# Exploring a minibinder against a bacterial pleckstrin homology domain

The target is a bacterial pleckstrin homology domain-containing protein from Microbacteriaceae.

Target sequence: MAVLLVHTDRLEIRLTRAEKILSLRRTNIDIPLERIRSAVITEDPWVWVRGIRAPGSAVPKTLAIGTWKVHDGKDFLLIKGTRTSVVIDIDGDGSEFMRVILTTTHALELLRALRLPPAIEDPAKEIVTD

Starting binder, 84 residues: ENYTTVTRVVKVEADKGTIYIVFRVNVYVDDDGNKYPALRASVYDNPGDYKYYPGYDVDDYPLSDNDVDKIIDAAKKVVEEALQ

Folding the sequences together gives this model.
């Protein structure tokens, strides 16, 4: 599993060796915290995926690792199953990715570290736990 | 057909000896003719084993950073060939 590290000024996504190979990238992903517009916790990350044109070996609802081309840029996906995930929207100007979707069991910890309030997946569903 | 699958076996001289990477590339072709590759890779000690066994996951095999760089270079070539 990739390691998520929140530094003072950036979010670092450390990819495993397999994840680097499958995504055809040698480098980890760094997202400046100032560029993060929002983060959403979702129980179904697949509803947030856009620009998918190759459902073959990346079986929908099972696995997505790598870069997805969208109209105005790229999204990075690290989705493993239909499990709790974080959808991070990023300012596109000067950023490598416009959206990152990450399956993680530490979604709330991530949002706290980013100093963002939790948000409900899918705007039609809202869960108030206060 | 909208899908093709390309299999390539690549010999890699890894730090700990010769290994074989079996790449599988599933290529989806949309109605406009755009091609979308999806890559998978497995590690083998022997070149013929991929016909009979699933192989090692890359993360379970002892690879150096240099080995990973070589495998990424090979993967790019395999994907490029699959898209032609």
């Amino acid at each position: 599993m990739a390691v998520l590290l929140v530094h003072t000024d950036r979010l670092e996504i450390r990819l495993t060796r397999a994840e680097k190979i499958l995504s055809l990238r040698r480098t980890n992903i760094d997202i400046p915290l100032e560029r993060i517009r929002s983060a959403v916790i979702t129980e179904d990350p697949w509803v947030w995926v856009r620009g998918i044109r190759a459902p073959g070996s990346a079986v929908p609802k099972t696995l997505a690792i790598g870069t997805w081309k969208v109209h105005d840029g790229k999204d990075f996906l690290l989705i493993k199953g239909t499990r709790t995930s974080v959808v991070i929207d990023i300012d596109g100007d000067g950023s490598e990715f416009m959206r990152v979707i990450l399956t993680t069991t530490h979604a709330l910890e991530l949002l706290r570290a980013l100093r963002l309030p939790p948000a409900i997946e899918d705007p039609a569903k809202e869960i108030v736990t206060d | 057909e909208n899908y093709t699958t390309v299999t390539r076996v690549v010999k890699v001289e890894a730090d700990k000896g010769t290994i074989y990477i079996v790449f599988r590339v599933n290529v989806y072709v949309d109605d406009d003719g755009n091609k979308y590759p999806a890559l998978r890779a497995s590690v083998y000690d022997n070149p013929g084993d991929y016909k009979y066994y699933p192989g090692y996951d890359v993360d379970d095999y002892p690879l150096s950073d240099n080995d990973v760089d070589k495998i990424i270079d090979a993967a790019k070539k395999v994907v490029e060939e699959a898209l032609q």

All structures and binding effects here are computed predictions, with no experimental measurement behind them.

## 1. R40I/A75D

The binder is changed by R40I/A75D, and what follows is a large predicted loss of binding. R40, in strand 3, grazes the target's L22 and S57, while A75, in the helix, brushes its L24. The candidate cannot be placed reliably on the target. A charge beside that leucine may be costly, but losing the arginine could matter too.

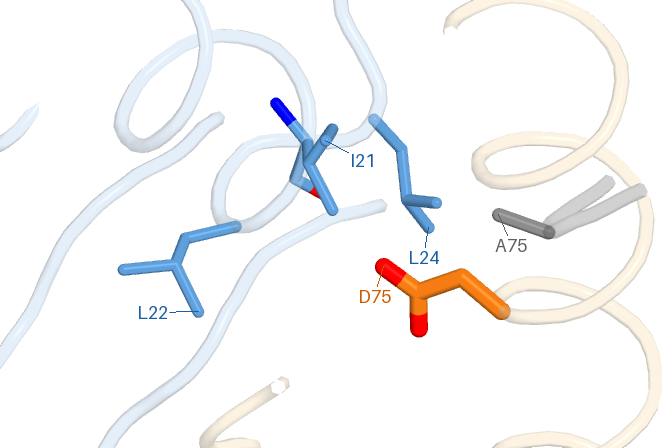
A75D near target I21, L22 and L24, with the old side chain gray, the new one orange and target residues blue. In every panel, a dashed line is a polar contact in that particular model; only those that persist from model to model count as bonds in the text.

## 2. Y36W

Here Y36W is examined, and predicted binding is essentially unaffected. The strand 3 tyrosine skims the target's R53 and A54, whereas tryptophan rests against its A58, P60 and W68. The binder's D69 also settles against target R26. These added contacts bring no clear benefit, so the starting design remains the parent.

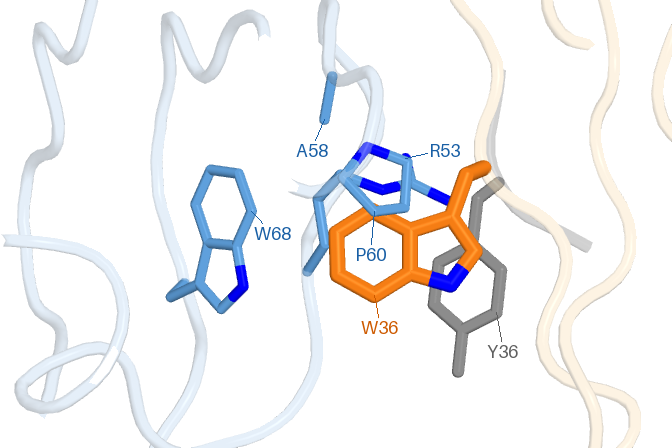
Y36W with target R53, A58, P60 and W68, the parent overlaid on the new pose.

## 3. N26E/L63A

Predicted affinity after N26E/L63A stands far below the parent's. N26 in strand 2 only just reaches target S57, and L63 in the loop only just reaches target R17. No dependable complex emerges. Such faint contacts hardly explain the loss, though either residue could be supporting the binder's own fold.

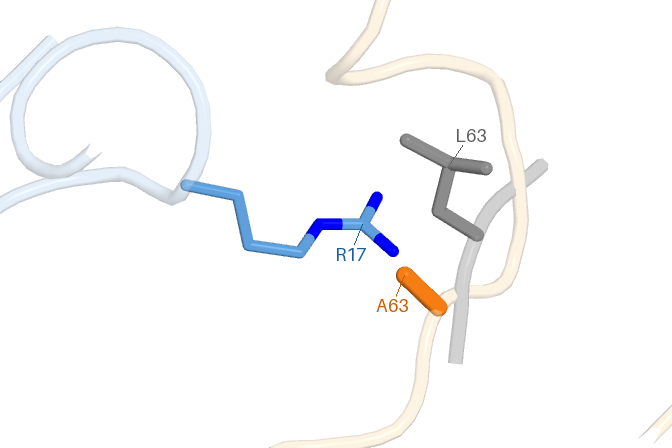
L63A beside target R17.

## 4. Y28L/D59Y

According to the prediction, Y28L/D59Y makes the binder worse at holding the target. Y28 in strand 2 lies against target A54 and P55, which leucine fails to hold. In the loop, D59 hydrogen-bonds to target T16 and the backbone of R17 and A18. Tyrosine trades those bonds for contact with target A18, E19 and L22. Aspartate suits the exposed backbone NH groups at the start of a helix, so the trade is probably poor, although Y28L may contribute.

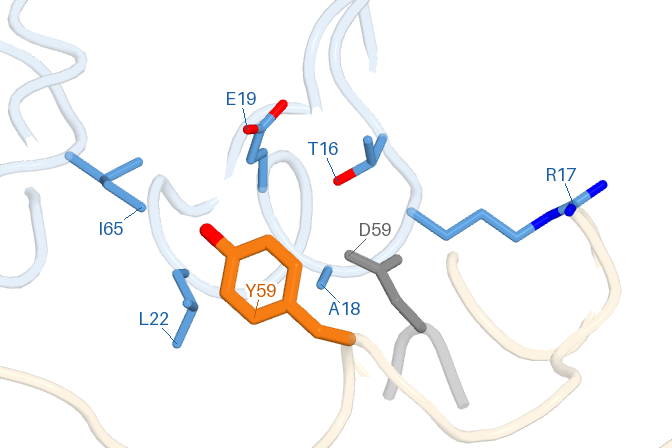
D59Y among target T16, R17, A18, E19, L22 and I65.

## 5. N26G/K76L

Applied to the parent, N26G/K76L strongly disfavors binding in the model. The helix residue K76 sits near target R26, another positive charge, so removing it looks helpful on paper. Yet no trustworthy binding mode is found. Glycine in place of the binder's N26, which grazes target S57, may loosen strand 2, but the two effects cannot be separated.

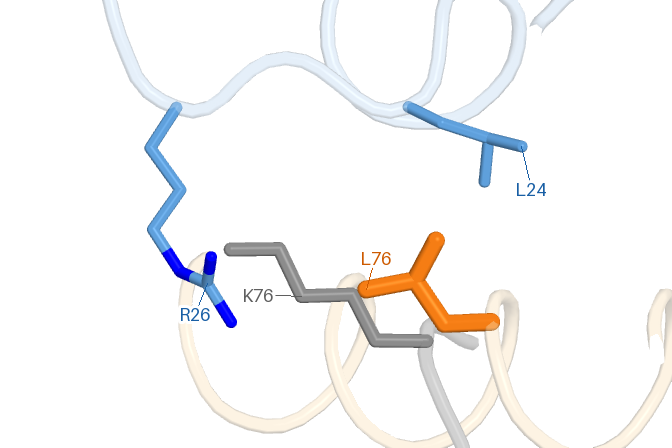
K76L near target L24 and R26.

## 6. V58I/V79L

With V58I/V79L, the complex is predicted to form more readily. The loop's V58 lies against target R17 and A18, and isoleucine keeps both while extending to I21. In the helix, position 79 has only a glancing contact with target L24 before and after. Better coverage of the hydrophobic patch from position 58 is the likelier explanation, though neither substitution is tested alone. Both enter the new parent.

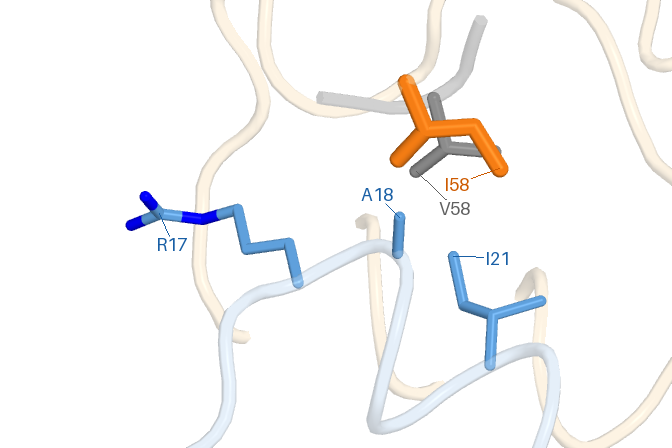
V58I with target R17, A18 and I21.

## 7. L39M/I72K

Introducing L39M/I72K severely impairs predicted binding. L39 in strand 3 makes a backbone hydrogen bond to target S57, and the helix's I72 nestles among target K20, I21, L24 and R26. The candidate has no convincing placement. Lysine at 72 seems the stronger suspect, since it brings positive charge into a greasy site flanked by two basic residues.

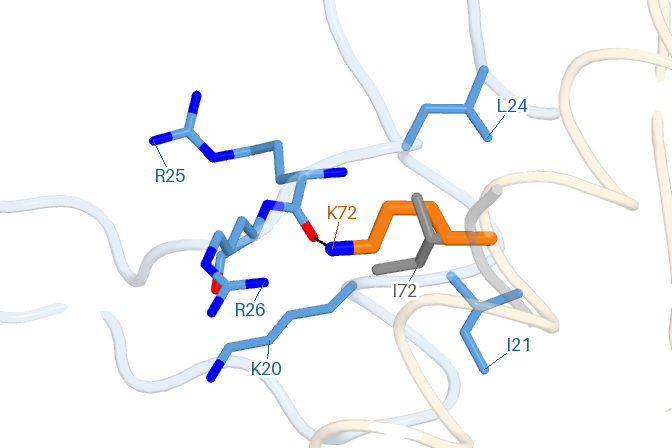
I72K among target K20, I21, L24, R25 and R26.

## 8. V68P/A75E

Next comes V68P/A75E, and modelled binding is greatly diminished. V68 leans on target R17 and I21, and A75 lies at the edge of target L24. The model cannot settle on a complex. Proline may distort the binder's helix, while glutamate, like the earlier aspartate at 75, puts charge next to a leucine.

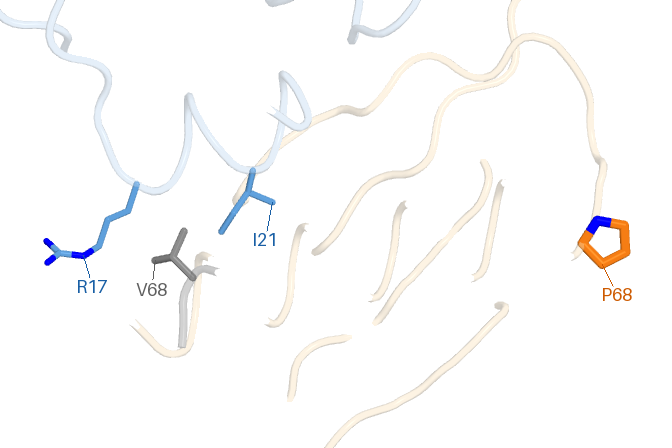
V68P with target R17 and I21, the candidate overlaid on the parent's pose.

## 9. L63V/K76L

After L63V/K76L, computed affinity falls well below the parent's. In this parent, L63 makes a backbone hydrogen bond to target R17, and K76 rests on target L24. Again no reliable arrangement appears. Valine has the same backbone atoms, but its branching might reshape the loop. K76L has now featured in two large losses, each time with a partner.

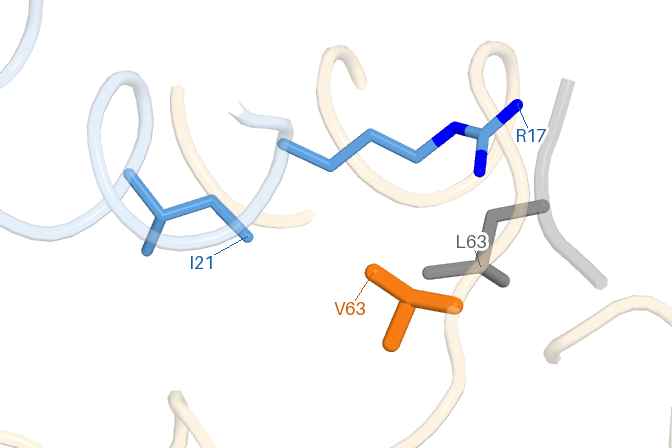
L63V near target R17 and I21.

## 10. I58L/K77E

The prediction for I58L/K77E is a binder no better or worse at holding the target. Leucine at 58 keeps target A18 and I21 but lets go of R17. Helix position 77 has no lasting target contact with either charge. Position 58 thus seems to accept either isomer, and the parent is kept.

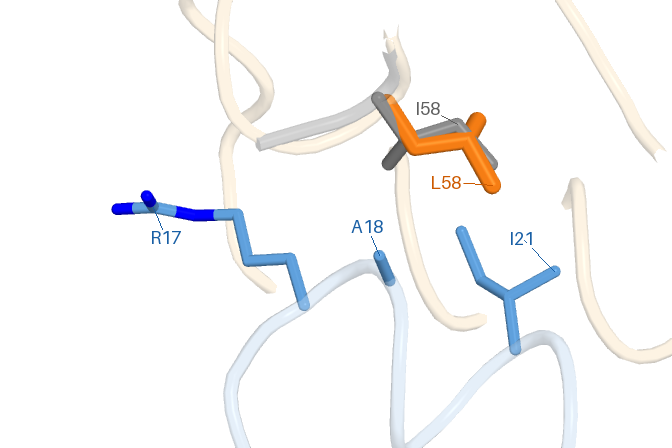
I58L with target R17, A18 and I21.

## 11. P37H/K76D

Applied to the parent, P37H/K76D favors predicted binding. P37 in strand 3 only skims target R53 and G56. Histidine hydrogen-bonds to the backbone of G56 and pairs backbone to backbone with target A58, plausibly helped by the NH group that proline lacks. D76 makes less contact with target L24 than lysine did, while the binder's L79 now sits against it. Negative charge may also suit nearby target R26. The credit cannot be divided, and both substitutions are carried forward.

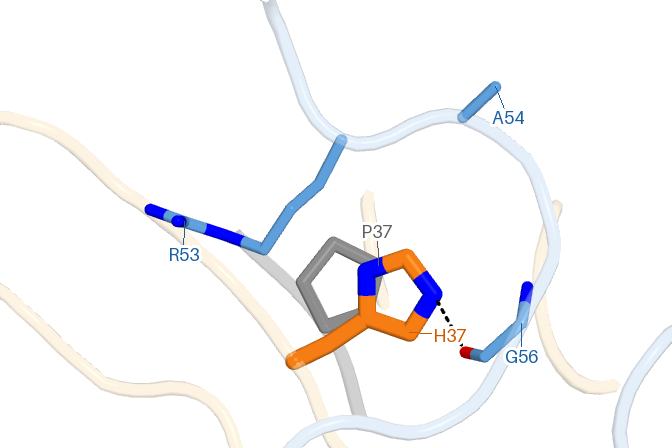
P37H with target R53, A54 and G56.

## 12. D60Y/D73Y

With D60Y/D73Y, the complex is expected to form less readily. The loop's D60 brushes target R17, and tyrosine there makes no consistent contact. The helix's D73 forms a salt bridge with target R26, which tyrosine merely grazes. Removing two acids from around these arginines probably weakens the electrostatic fit.

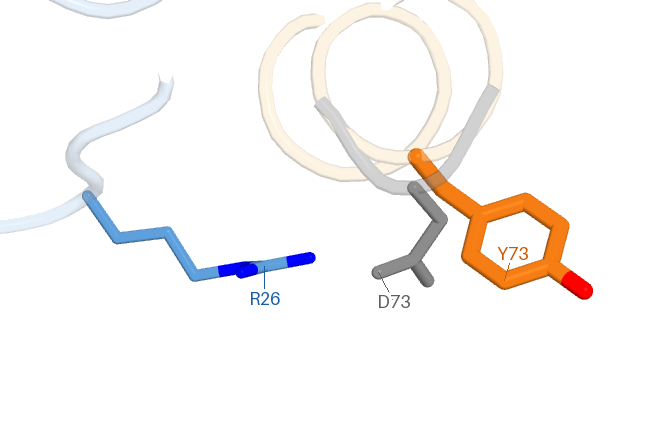
D73Y beside target R26.

## 13. Y28V/L63W

The binder takes on Y28V/L63W, and a large predicted impairment follows. Valine loses Y28's faint contact with target V59. W63 keeps the backbone bond to target R17 and adds contact with R17 and I21, while the binder's D65 gains a salt bridge to R17. However, the binder's I58 comes away from R17 and A18, and its D59 loses the bond to target T16. The bulky ring may be displacing the loop's existing anchors.

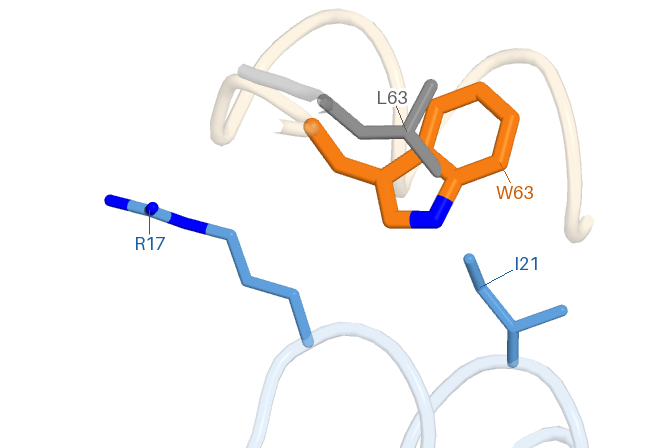
L63W with target R17 and I21, the parent overlaid on the new pose.

## 14. I72A/D76F

Here the pair is I72A/D76F, and predicted binding is sharply diminished. Alanine is too short to fill I72's place among target K20, I21, L24 and R26. Phenylalanine replaces an acid that lightly contacts target L24. No credible complex results, perhaps mainly because the helix gives up its broadest contact.

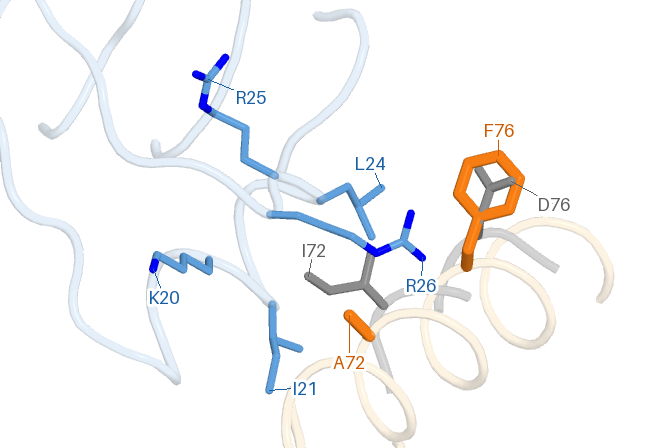
I72A/D76F with target K20, I21, L24, R25 and R26.

## 15. A41P

Predicted affinity after A41P stands above the parent's. Alanine in strand 3 scarcely reaches target L22, whereas the proline ring sits against it. This lone substitution earns the credit, probably through added hydrophobic contact and perhaps a stiffer backbone. The candidate becomes the parent.

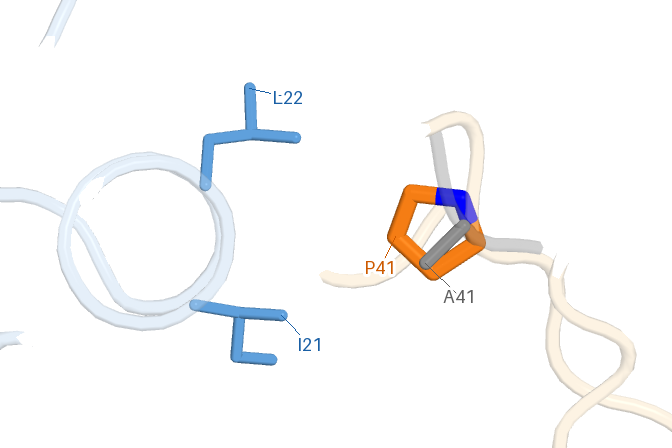
A41P near target I21 and L22.

## 16. L63F/I72F

According to the prediction, L63F/I72F makes the binder much worse at holding the target. Aromatic rings replace L63, whose backbone bonds to target R17, and I72, which fits among target K20, I21, L24 and R26. The candidate's position on the target is left uncertain. Both changes preserve hydrophobicity, suggesting that size or shape matters at one site or both.

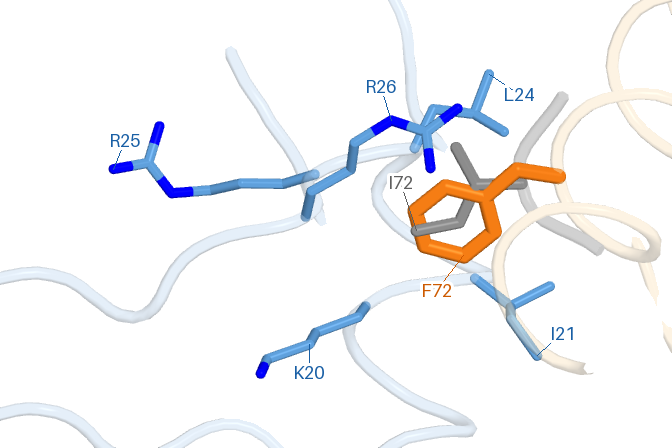
I72F, from the double substitution, among target K20, I21, L24, R25 and R26.

## 17. I58Q/D69S

In the model, I58Q/D69S heavily disfavors binding. Glutamine gives up I58's contacts with target R17, A18 and I21, and serine loses D69's salt bridge from the helix to target R26. The binder's L39 also leaves target L22, and its D59 loses bonds to target T16 and R17. Removing a hydrophobic anchor and a charge pair together seems to loosen the wider interface.

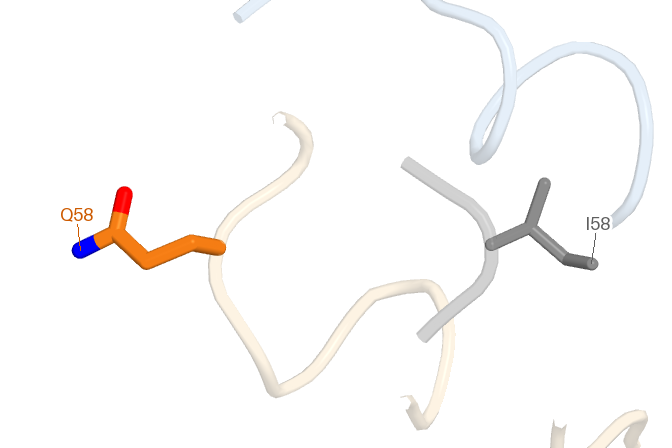
I58Q, with the parent overlaid on the new pose.

## 18. I72F

With I72F alone, the complex is predicted to form far less readily. Phenylalanine still contacts target I21, L24 and R26, but exchanges K20 for R25, and the binder's D69 no longer lies snugly against R26. The ring appears to fit this site poorly. I72F is enough for a large loss by itself, so candidate 16 says little about L63F.

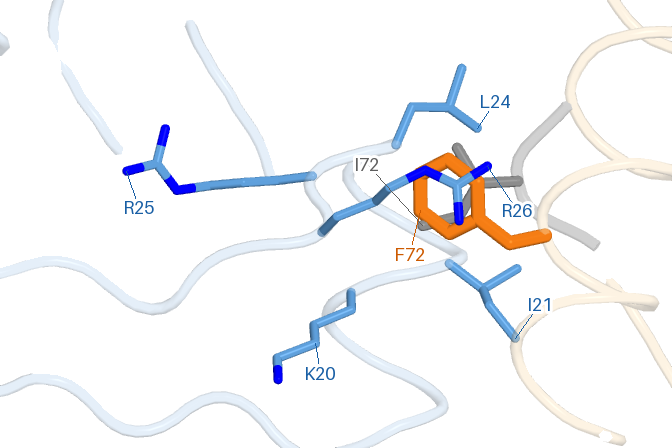
I72F alone among target K20, I21, L24, R25 and R26.

## 19. D59M/D73W

Changing the binder by D59M/D73W greatly impairs predicted binding. Methionine still touches target A18 but loses D59's hydrogen bonds to T16, R17 and A18. Tryptophan only brushes target R26, where D73 made a salt bridge. The binder's Y36, H37 and L39 also lose contacts with target P60, R53 and L22, respectively. As with tyrosine at these two positions, bulk seems a poor replacement for a well-placed carboxylate.

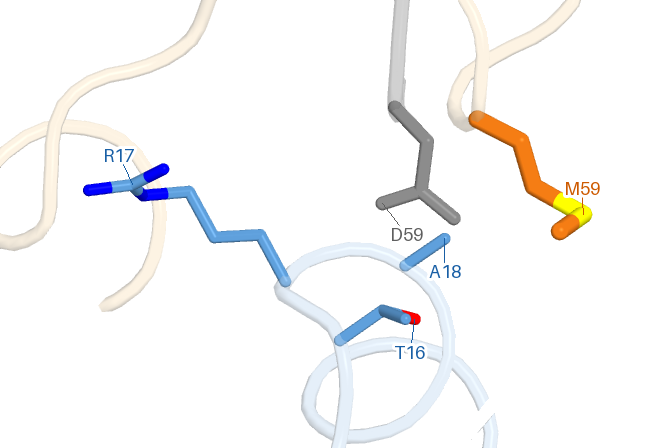
D59M with target T16, R17 and A18.

## What this target wants from a binder

The best design is candidate 15, carrying P37H/A41P/V58I/K76D/V79L. It is predicted to bind far better than the starting design, and its interface is modelled with confidence.

Final binder: ENYTTVTRVVKVEADKGTIYIVFRVNVYVDDDGNKYHALRPSVYDNPGDYKYYPGYDIDDYPLSDNDVDKIIDAADKVLEEALQ

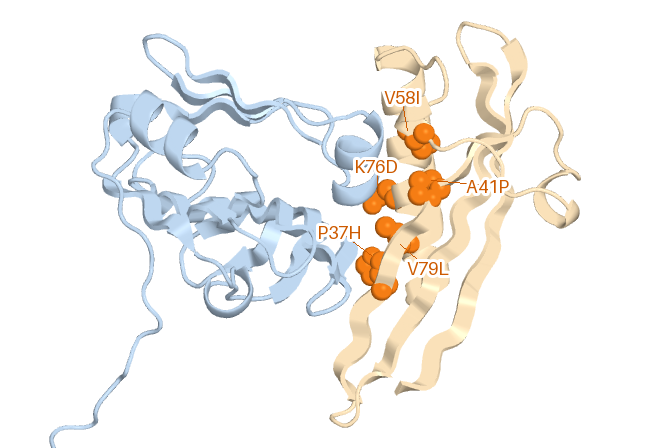
The final complex, with the target pale blue, the binder pale orange and side chains that differ from the start as orange spheres.

The predictions favor aliphatic side chains over the target's hydrophobic helical face. The binder's I58, I71 and I72 cover target I21, its L39 and P41 meet L22, and its I72 and L79 meet L24. Leucine appears acceptable at 58, while isoleucine is the preferred residue among those tried at 72.

Around that patch, they favor acids: the binder's D59 to hydrogen-bond with target T16 and the backbone of R17 and A18, and its D69 and D73 to pair with target R26. Along the target's strand, they favor backbone hydrogen bonds, from the binder's H37 to A58 and its L39 to S57. The binder's aromatic Y28 and Y36 rest on neighboring target V59.

The clearest thing to avoid is phenylalanine at 72. Evidence from paired substitutions is less certain, but it argues against lysine or alanine at 72, glutamine at 58, proline at 68, acids at 75, hydrophobic residues at 76, and replacing N26, Y28, L63 or the acids at 59, 69 and 73. Overall, the predictions favor modest gains in fit that leave the existing hydrogen bonds and salt bridges intact.